A nanobody against a lipocalin-like protein from Aspergillaceae

Our target was a lipocalin-like domain-containing protein from the fungal family Aspergillaceae. Its site combined hydrophobic side chains on several strands with neighboring loops and a short acidic stretch of helix.

The target sequence was: MGSQHDIEQALLGSWSLLEFRSQLQDGGEMFPMGKGARGIINYNPNGRMSVQLQPAVIKKVKETVNDLLAYTGRYSVETKSDGSVMVKHHLELCSWPEEDGSYQSRKVELFENQLVLSSPAPLNVEGIAQRIVLRWQKIE

The binder was a nanobody, which started as: EVQLQASGGGLVQAGGSLRLSCAASRSNLFFILMGWYRQAPGKQRELVASILLSEETNYPDSVKGRFAISRDNAENTVYLQMNSLKPEDTAVYYCNTLTFFNKQFWGQGTQVTVSS

Structure prediction before any mutation:
């Protein structure tokens, strides 16, 4: 039973992406960035975080780096009344500049050296609810 | 703000073909999902085709084998090739995108009319 402090401590460090998937309500799975997508997420003691994500199939880049999603900012952890844990990212600098100043919340689950960050509520796309799930492994 | 520009609609005889395109105003965005929906008068909007950034595709049975979706991720443009068109394909067609940040954007509709 982790306190909020214990969860914040467990998040600290660097994590490499194992899997980026879309979990469908009917039990199916899709891989929006391909099964071999790569990424690194960092949570620092000073309350700042960063993330970089790259699709498995690197598309040809004409004039820009269009094959990388990246942002940095602050983060905070919240334990909700039902015991679930959320991390909130406050985006300060994003490769998509219109997202500067926005917030992104993710449900947090921790398993030894693995971190699962998922959308807090399903998205209703194509009439089928979908949940984005990213699974990460701690970098030693 | 993301703007979607849909084009390619028109009048075509049954059995004919049309190609729709939809370009996003921002080329530096990762759209996790891009797709086409249609709405005929008096009917609910329905999915016609979708494609992930990975290029995995999805089609309802009503169009499978006749329609093909593709995307150009460098230009953030999605295409719908519609073959063997039937009068029941007559509808306004809308493009749609979903971003990594759970935002959806819709284009203006483009009318497709299939005469018998």
């Amino acid at each position: 039973m982790g306190s909020q402090h214990d969860i914040e401590q467990a998040l600290l460090g660097s994590w490499s992406l194992l899997e980026f998937r879309s979990q469908l309500q009917d039990g199916g799975e899709m891989f929006p960035m391909g099964k071999g997508a790569r990424g690194i997420i960092n949570y620092n003691p000073n309350g700042r975080m960063s993330v970089q994500l790259q699709p498995a199939v690197i598309k040809k880049v004409k004039e820009t780096v269009n094959d990388l999603l990246a942002y940095t900012g602050r983060y905070s952890v919240e334990t909700k009344s039902d015991g679930s844990v959320m991390v909130k990212h406050h985006l300060e600098l994003c490769s998509w500049p219109e997202e500067d100043g926005s917030y992104q919340s993710r449900k947090v689950e921790l398993f030894e050296n693995q971190l699962v960050l998922s959308s807090p509520a399903p998205l209703n796309v194509e009439g089928i609810a979908q949940r984005i799930v990213l699974r990460w492994q701690k970098i030693e | 703000e993301v703007q979607l520009q849909a084009s390619g609609g028109g009048l075509v005889q049954a059995g004919g073909s049309l190609r729709l395109s939809c370009a996003a105003s921002r080329s530096n965005l990762f759209f996790i999902l891009m797709g086409w929906y249609r709405q005929a008068p008096g009917k609910q909007r329905e999915l016609v085709a979708s494609i992930l950034l990975s290029e995995e595709t999805n089609y309802p049975d009503s169009v499978k084998g006749r329609f093909a979706i593709s995307r150009d991720n460098a230009e953030n443009t999605v295409y719908l090739q519609m073959n063997s068109l039937k009068p029941e394909d007559t509808a306004v067609y809308y493009c749609n995108t979903l971003t990594f940040f759970n935002k959806q954007f819709w284009g203006q509709g483009t009318q497709v009319t299939v005469s018998s």

All structures and effects on binding were computed from a model of the interface, not measured. Residues are numbered sequentially along each chain, without an antibody numbering scheme.

At the outset, the binder's CDR1 lay against target residues including Leu69 and Trp96, CDR2 ran along the target loop around Pro32, and CDR3 reached the strands bearing target Phe20 and Tyr71. Each trial mutated the best design so far, which I'll call the working design.

Trial 1, Glu56→Gln in CDR2, was predicted to leave binding about the same. The glutamate had hydrogen-bonded to the backbone of target Phe31, whereas the glutamine rested against target Met30. The exchange seemed roughly even, and the working design kept its glutamate.

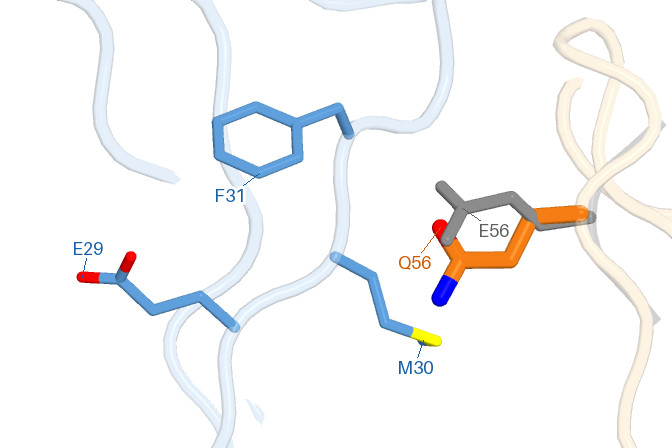
Glu56→Gln beside target Met30 and Phe31, with the old side chain in gray, the new one in orange and target residues in blue. Throughout, dashed lines are the polar contacts of just the one model drawn; the description keeps to bonds found in a majority of the models.

Trial 2, Asn102→Glu in CDR3, was predicted to strengthen binding. The asparagine had simply leaned on target Leu123. Glutamate kept that contact and added a salt bridge to target Arg106 and a hydrogen bond to target Ser119, suggesting that its extra length and negative charge reached polar partners that asparagine had missed. Glu102 entered the working design.

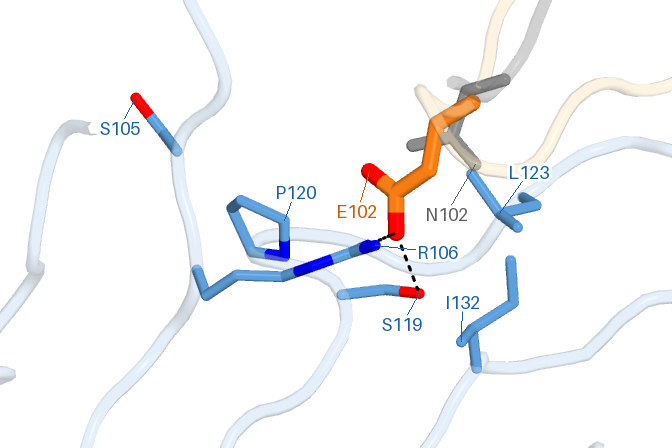
Asn102→Glu with target Arg106, Ser119 and Leu123.

In trial 3, Asn28→Asp + Leu53→Phe + Glu102→Tyr was predicted to impair binding. Tyr102 lay against target Leu123, Val125 and Ile132 but gave up the polar bonds to Arg106 and Ser119. Binder residue 53 lost its backbone hydrogen bond with target Pro32, and Asp28 only grazed target Trp96. Any of these losses could have contributed, and the set was dropped.

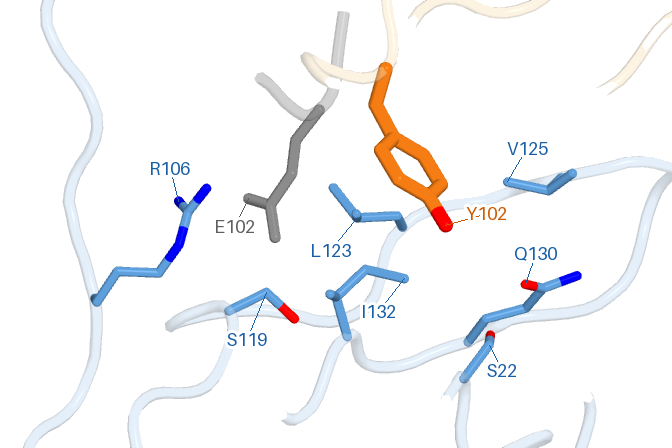
Glu102→Tyr among target Arg106, Ser119, Leu123, Val125 and Ile132.

Trial 4 made Leu53→Val in CDR2, which was predicted to weaken binding. Valine preserved the backbone bond to target Pro32 and the contact with target Met33, but no longer reached target Pro55. It was probably too short to cover that nonpolar patch, and leucine stayed.

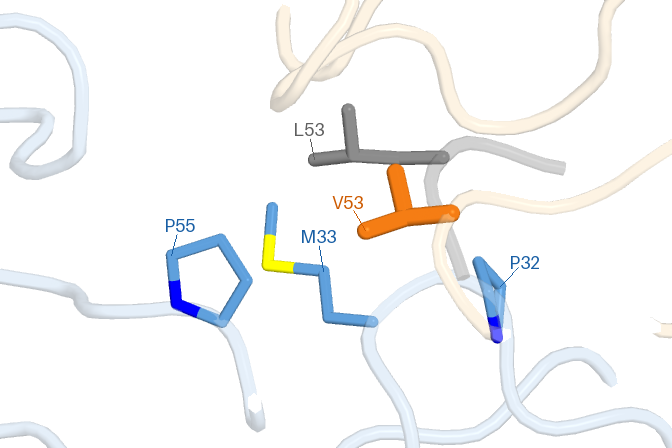
Leu53→Val next to target Pro32, Met33 and Pro55.

Trial 5 combined Ile32→Asn + Leu53→Ile + Phe101→Tyr and was predicted to destabilize the complex severely. The polar Asn32 abandoned isoleucine's contacts with target Phe20, Pro32 and Ile132. Tyr101, bearing an extra hydroxyl, lost target Cys94, Trp96 and Gln104, while Ile53 retained the leucine's partners. The whole nanobody also shifted on the target, making the cause hard to assign. None of the mutations was kept.

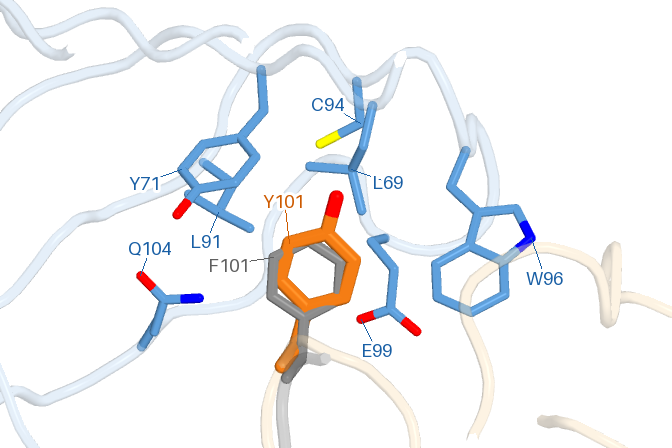
Phe101→Tyr amid target Tyr71, Leu91, Cys94, Trp96 and Glu99.

For trial 6, Leu52→Asn in CDR2, the prediction was weaker binding. Leucine had covered target Met30 and Pro32. Asparagine stayed on Pro32 and hydrogen-bonded to the backbone of target Phe31, but left Met30. In this setting the new bond apparently did not repay the lost packing, so the working design was unchanged.

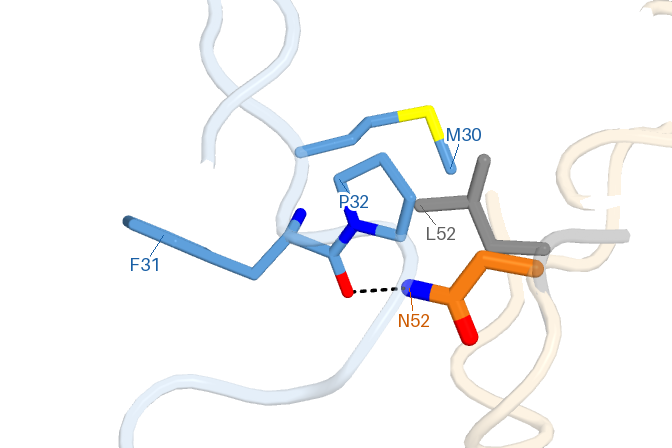
Leu52→Asn alongside target Met30, Phe31 and Pro32.

Trial 7, Phe30→Ile + Asn58→Arg + Phe100→Val, had no clear effect on predicted binding. Arg58 formed a salt bridge with target Glu126, where asparagine had lacked a lasting partner. Meanwhile, Ile30 lost target Cys94, Ser95 and Trp96, and Val100 lost target Leu53, Leu134 and a backbone bond to Arg106, though both picked up target Met33. Gains and losses may have canceled, and the set was not adopted.

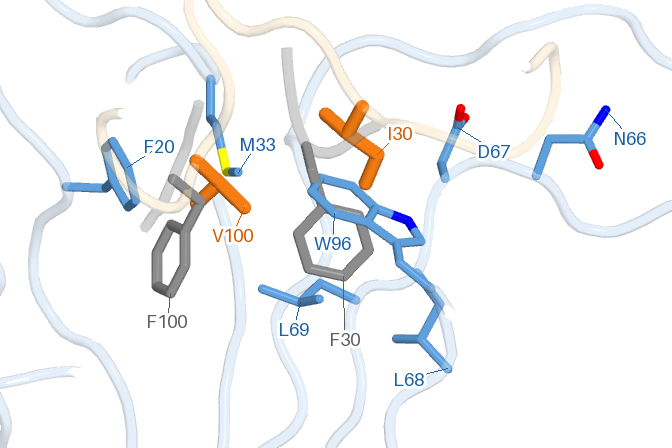
Phe100→Val and Phe30→Ile with target Phe20, Met33, Leu69 and Trp96.

In trial 8, Leu53→Glu was predicted to impair binding. The backbone bond to target Pro32 survived, as did contact with target Pro55, but contact with target Met33 did not. A carboxylate was probably a poor match for these nonpolar neighbors. Like valine, it covered only part of the patch, and leucine again remained.

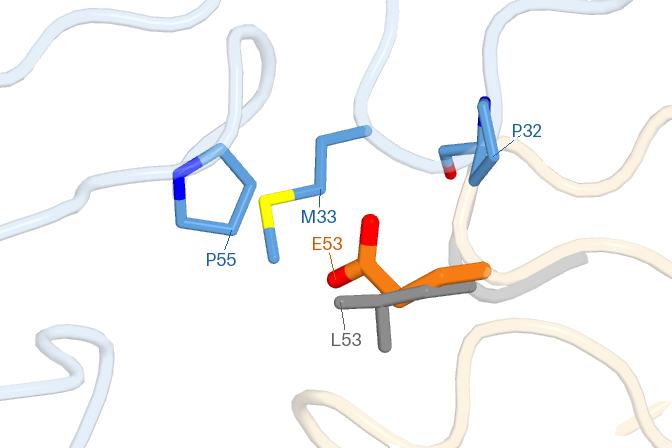
Leu53→Glu near target Pro32, Met33 and Pro55.

Trial 9 introduced Glu102→Arg and was predicted to destabilize the complex. Arginine still touched target Leu123 and found a hydrogen bond to the backbone of target Ala121, but the links to target Arg106 and Ser119 disappeared. Putting a positive charge near Arg106 plausibly replaced attraction with repulsion. Glu102 was retained.

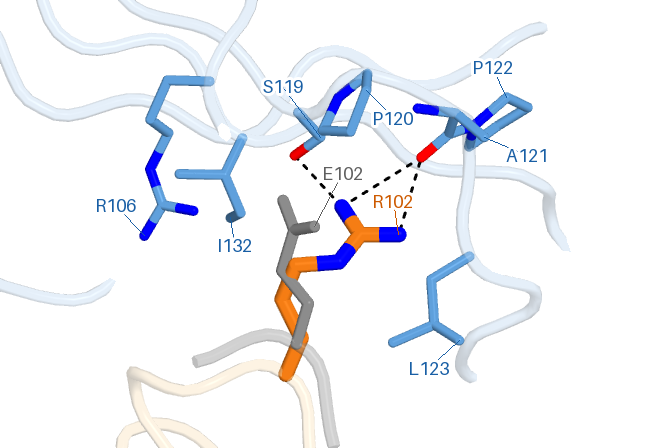
Glu102→Arg with target Arg106, Ser119, Ala121 and Leu123.

Trial 10, Leu29→Ile + Asn58→Arg + Phe100→Val, was predicted to improve binding. Binder residue 29 moved from target Pro55, Asp67 and Leu68 onto Trp96, and Arg58 paired with target Glu126. Val100 sat against target Phe20, Leu69 and Trp96 while keeping the backbone bond to Arg106. This design differed from that of trial 7 only at positions 29 and 30, so gaining Ile29, keeping Phe30 or both appeared to matter. All three mutations joined the working design.

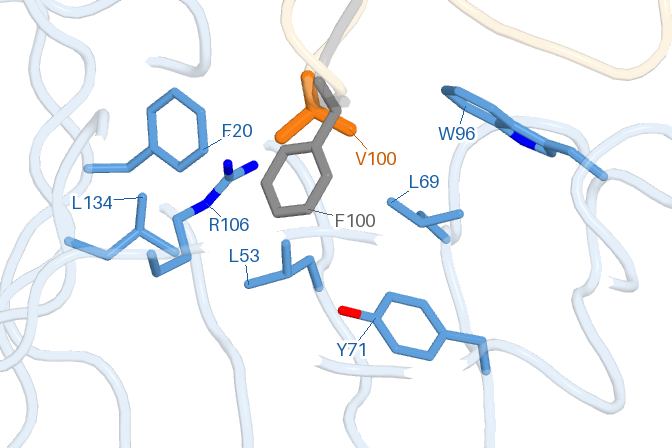
Phe100→Val surrounded by target Phe20, Leu53, Leu69, Trp96 and Arg106.

In trial 11, Asn28→Asp + Leu33→Ser + Leu52→Asn was predicted to stabilize the complex. Leu33 had only touched target Glu126, whereas serine's hydroxyl also hydrogen-bonded to it, a plausible benefit beside an acidic group. However, Asp28 lost a backbone bond to target Trp96, Asn52 left target Met30, and the binder's Arg58 lost its salt bridge. Asn52 alone had been unfavorable earlier, so its companions or the altered background may have compensated. The contacts did not settle which, and all three were carried forward.

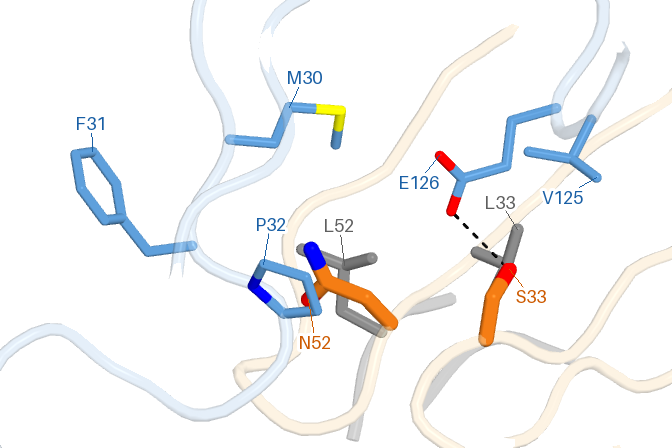
Leu52→Asn and Leu33→Ser with target Met30, Pro32, Val125 and Glu126.

Trial 12, Phe105→Trp at the end of CDR3, left predicted binding essentially unchanged. Neither ring made lasting contact with the target, so the larger one presumably had little to offer. The working design kept phenylalanine.

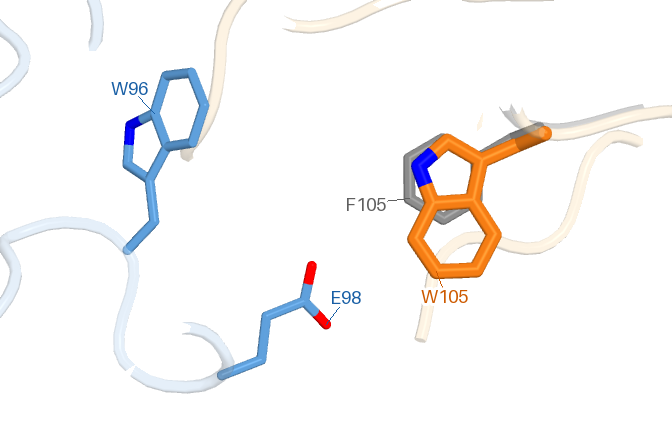
Phe105→Trp shown with target Trp96 and Glu98.

Trial 13 brought Ser33→Lys + Leu53→Val + Ser54→Leu, which was predicted to weaken binding greatly. Lys33 formed a salt bridge with target Glu126, but binder residues 53 and 54 both lost their backbone bonds to target Pro32. Leu54 also lacked serine's bond to target Phe31 and lay instead on target Gly34 and Ala56. Loss of the pairing between CDR2 and this loop was a likely cause, although no mutation was isolated. The set was discarded.

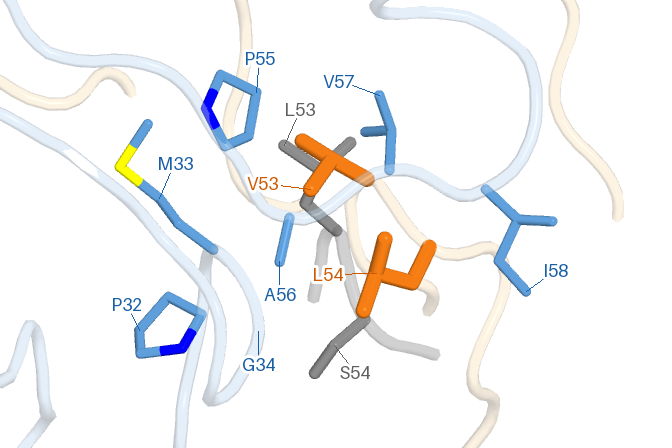
Leu53→Val and Ser54→Leu near target Pro32, Met33, Gly34, Pro55 and Ala56.

With Asn52→Thr in trial 14, binding was predicted to weaken. Threonine kept the contact with target Pro32 and regained target Met30, while elsewhere the binder's Phe30 slipped away from target Asp67. These contacts offered no clear explanation, and Asn52 stayed.

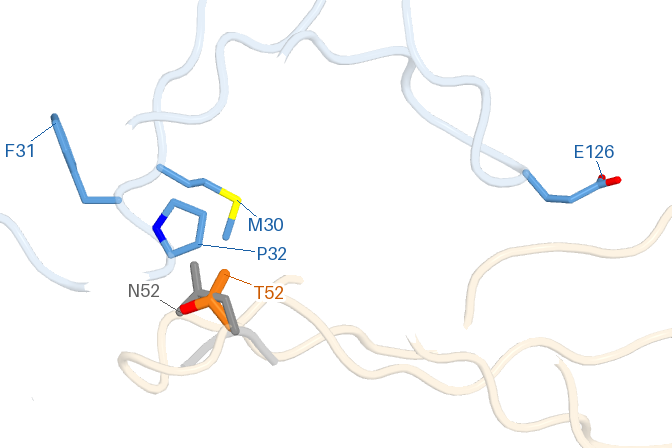
Asn52→Thr beside target Met30, Phe31 and Pro32.

Trial 15, Phe30→Tyr + Arg58→Val + Lys103→Asn, was predicted to impair binding severely. Tyr30 hydrogen-bonded to target Asp67 but left the hydrophobic target residues Met33 and Leu69. Val58 still touched target Met30 and Ile128, without arginine's bond to the backbone of Glu126. Asn103 replaced a salt bridge to target Glu99 with a hydrogen bond. The costs may have accumulated across all three loops, and nothing was adopted.

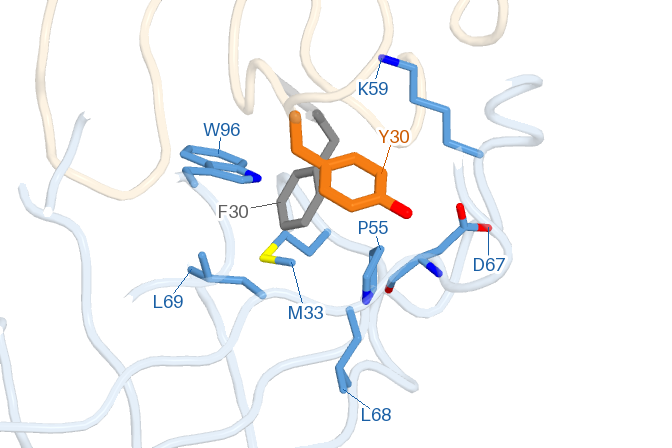
Phe30→Tyr among target Met33, Pro55, Asp67, Leu69 and Trp96.

In trial 16, Phe30→Tyr + Thr99→Ser + Phe101→Ala was predicted to destabilize the complex greatly. Phe101 had nestled among target Leu69, Tyr71, Leu91, Trp96, Glu99 and Gln104, and alanine reached only Glu99. Ser99 lost threonine's contact with target Trp96, and Tyr30 lost target Met33 and Pro55. Emptying a largely hydrophobic pocket was probably costly, though its share could not be separated. The working design stood.

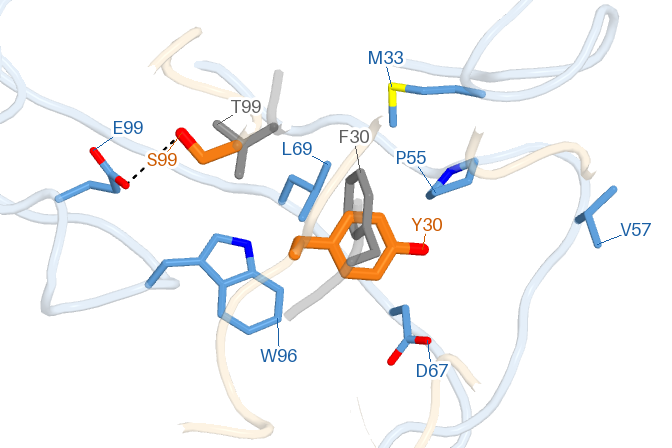
Phe30→Tyr and Thr99→Ser with target Met33, Asp67, Leu69, Trp96 and Glu99.

Trial 17 made Glu102→Asn + Lys103→Tyr + Gln104→Ser in CDR3, and the prediction was much weaker binding. Asn102 kept a hydrogen bond to target Ser119 but lost Leu123. Tyr103 exchanged the salt bridge to target Glu99 for hydrogen bonds, and Ser104 no longer reached target Val125. The nanobody shifted, and CDR1 lost contacts too, suggesting that this stretch had helped hold it in position. These mutations were set aside.

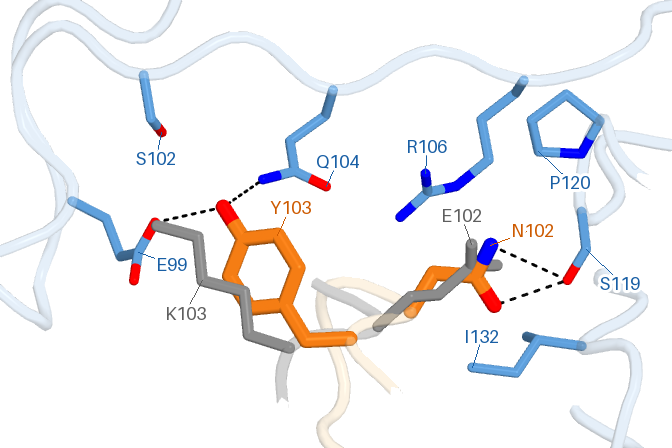
Glu102→Asn and Lys103→Tyr with target Glu99, Gln104, Arg106 and Ser119.

Trial 18, Phe30→Asp + Glu56→Gly + Thr57→Ser, was predicted to weaken binding sharply. The small, charged Asp30 kept none of the ring's contacts with target Met33, Pro55, Asp67 and Leu69. Gly56 gave up packing against target Met30 and Phe31, along with the hydrogen bond to the latter, while Thr57 had had little contact to lose. Positions 30 and 56 thus seemed the likelier causes, and the set was not kept.

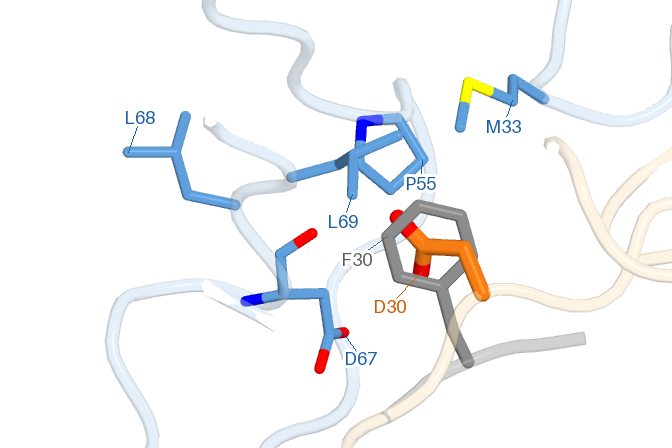
Phe30→Asp facing target Met33, Pro55, Asp67 and Leu69.

The best design overall was therefore the one from trial 11, which was predicted to bind far better than the starting nanobody. It carried Asn28→Asp + Leu29→Ile + Leu33→Ser + Leu52→Asn + Asn58→Arg + Phe100→Val + Asn102→Glu.

Its sequence was: EVQLQASGGGLVQAGGSLRLSCAASRSDIFFISMGWYRQAPGKQRELVASINLSEETRYPDSVKGRFAISRDNAENTVYLQMNSLKPEDTAVYYCNTLTVFEKQFWGQGTQVTVSS

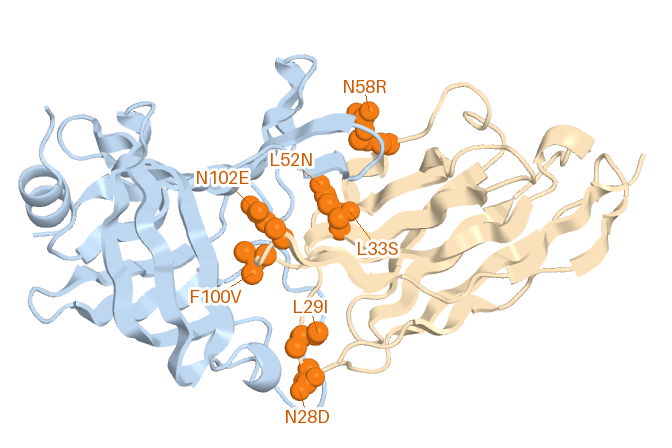
The whole final complex, with the target in pale blue, the binder in pale orange and side chains that differ from the start as orange spheres.

So what did this target want from a binder? The predictions favored a hydrophobic center, with binder Phe30 against target Met33, Pro55 and Leu69, binder Phe101 among target Tyr71, Leu91 and Trp96, and the binder's Ile29, Ile32 and Val100 filling in nearby. In CDR2 they favored leucine at 53 and serine at 54, both paired through their backbones with target Pro32.

Around that center, the predictions favored matched polar groups. The clearest case was glutamate at binder position 102, near target Ser119 and Arg106, although its salt bridge was absent from the final model. Binder Lys103 opposite target Glu99, and binder Ser33 and Arg58 beside target Glu126, had support only from combined mutations.

The predictions argued against valine or glutamate at binder position 53, arginine at 102 and threonine at 52, where even asparagine was accepted only alongside other mutations. They were most strongly against combinations that replaced the phenylalanine at 101, put a polar group at 30, removed the charges at 102 and 103, or broke the backbone pairing of CDR2.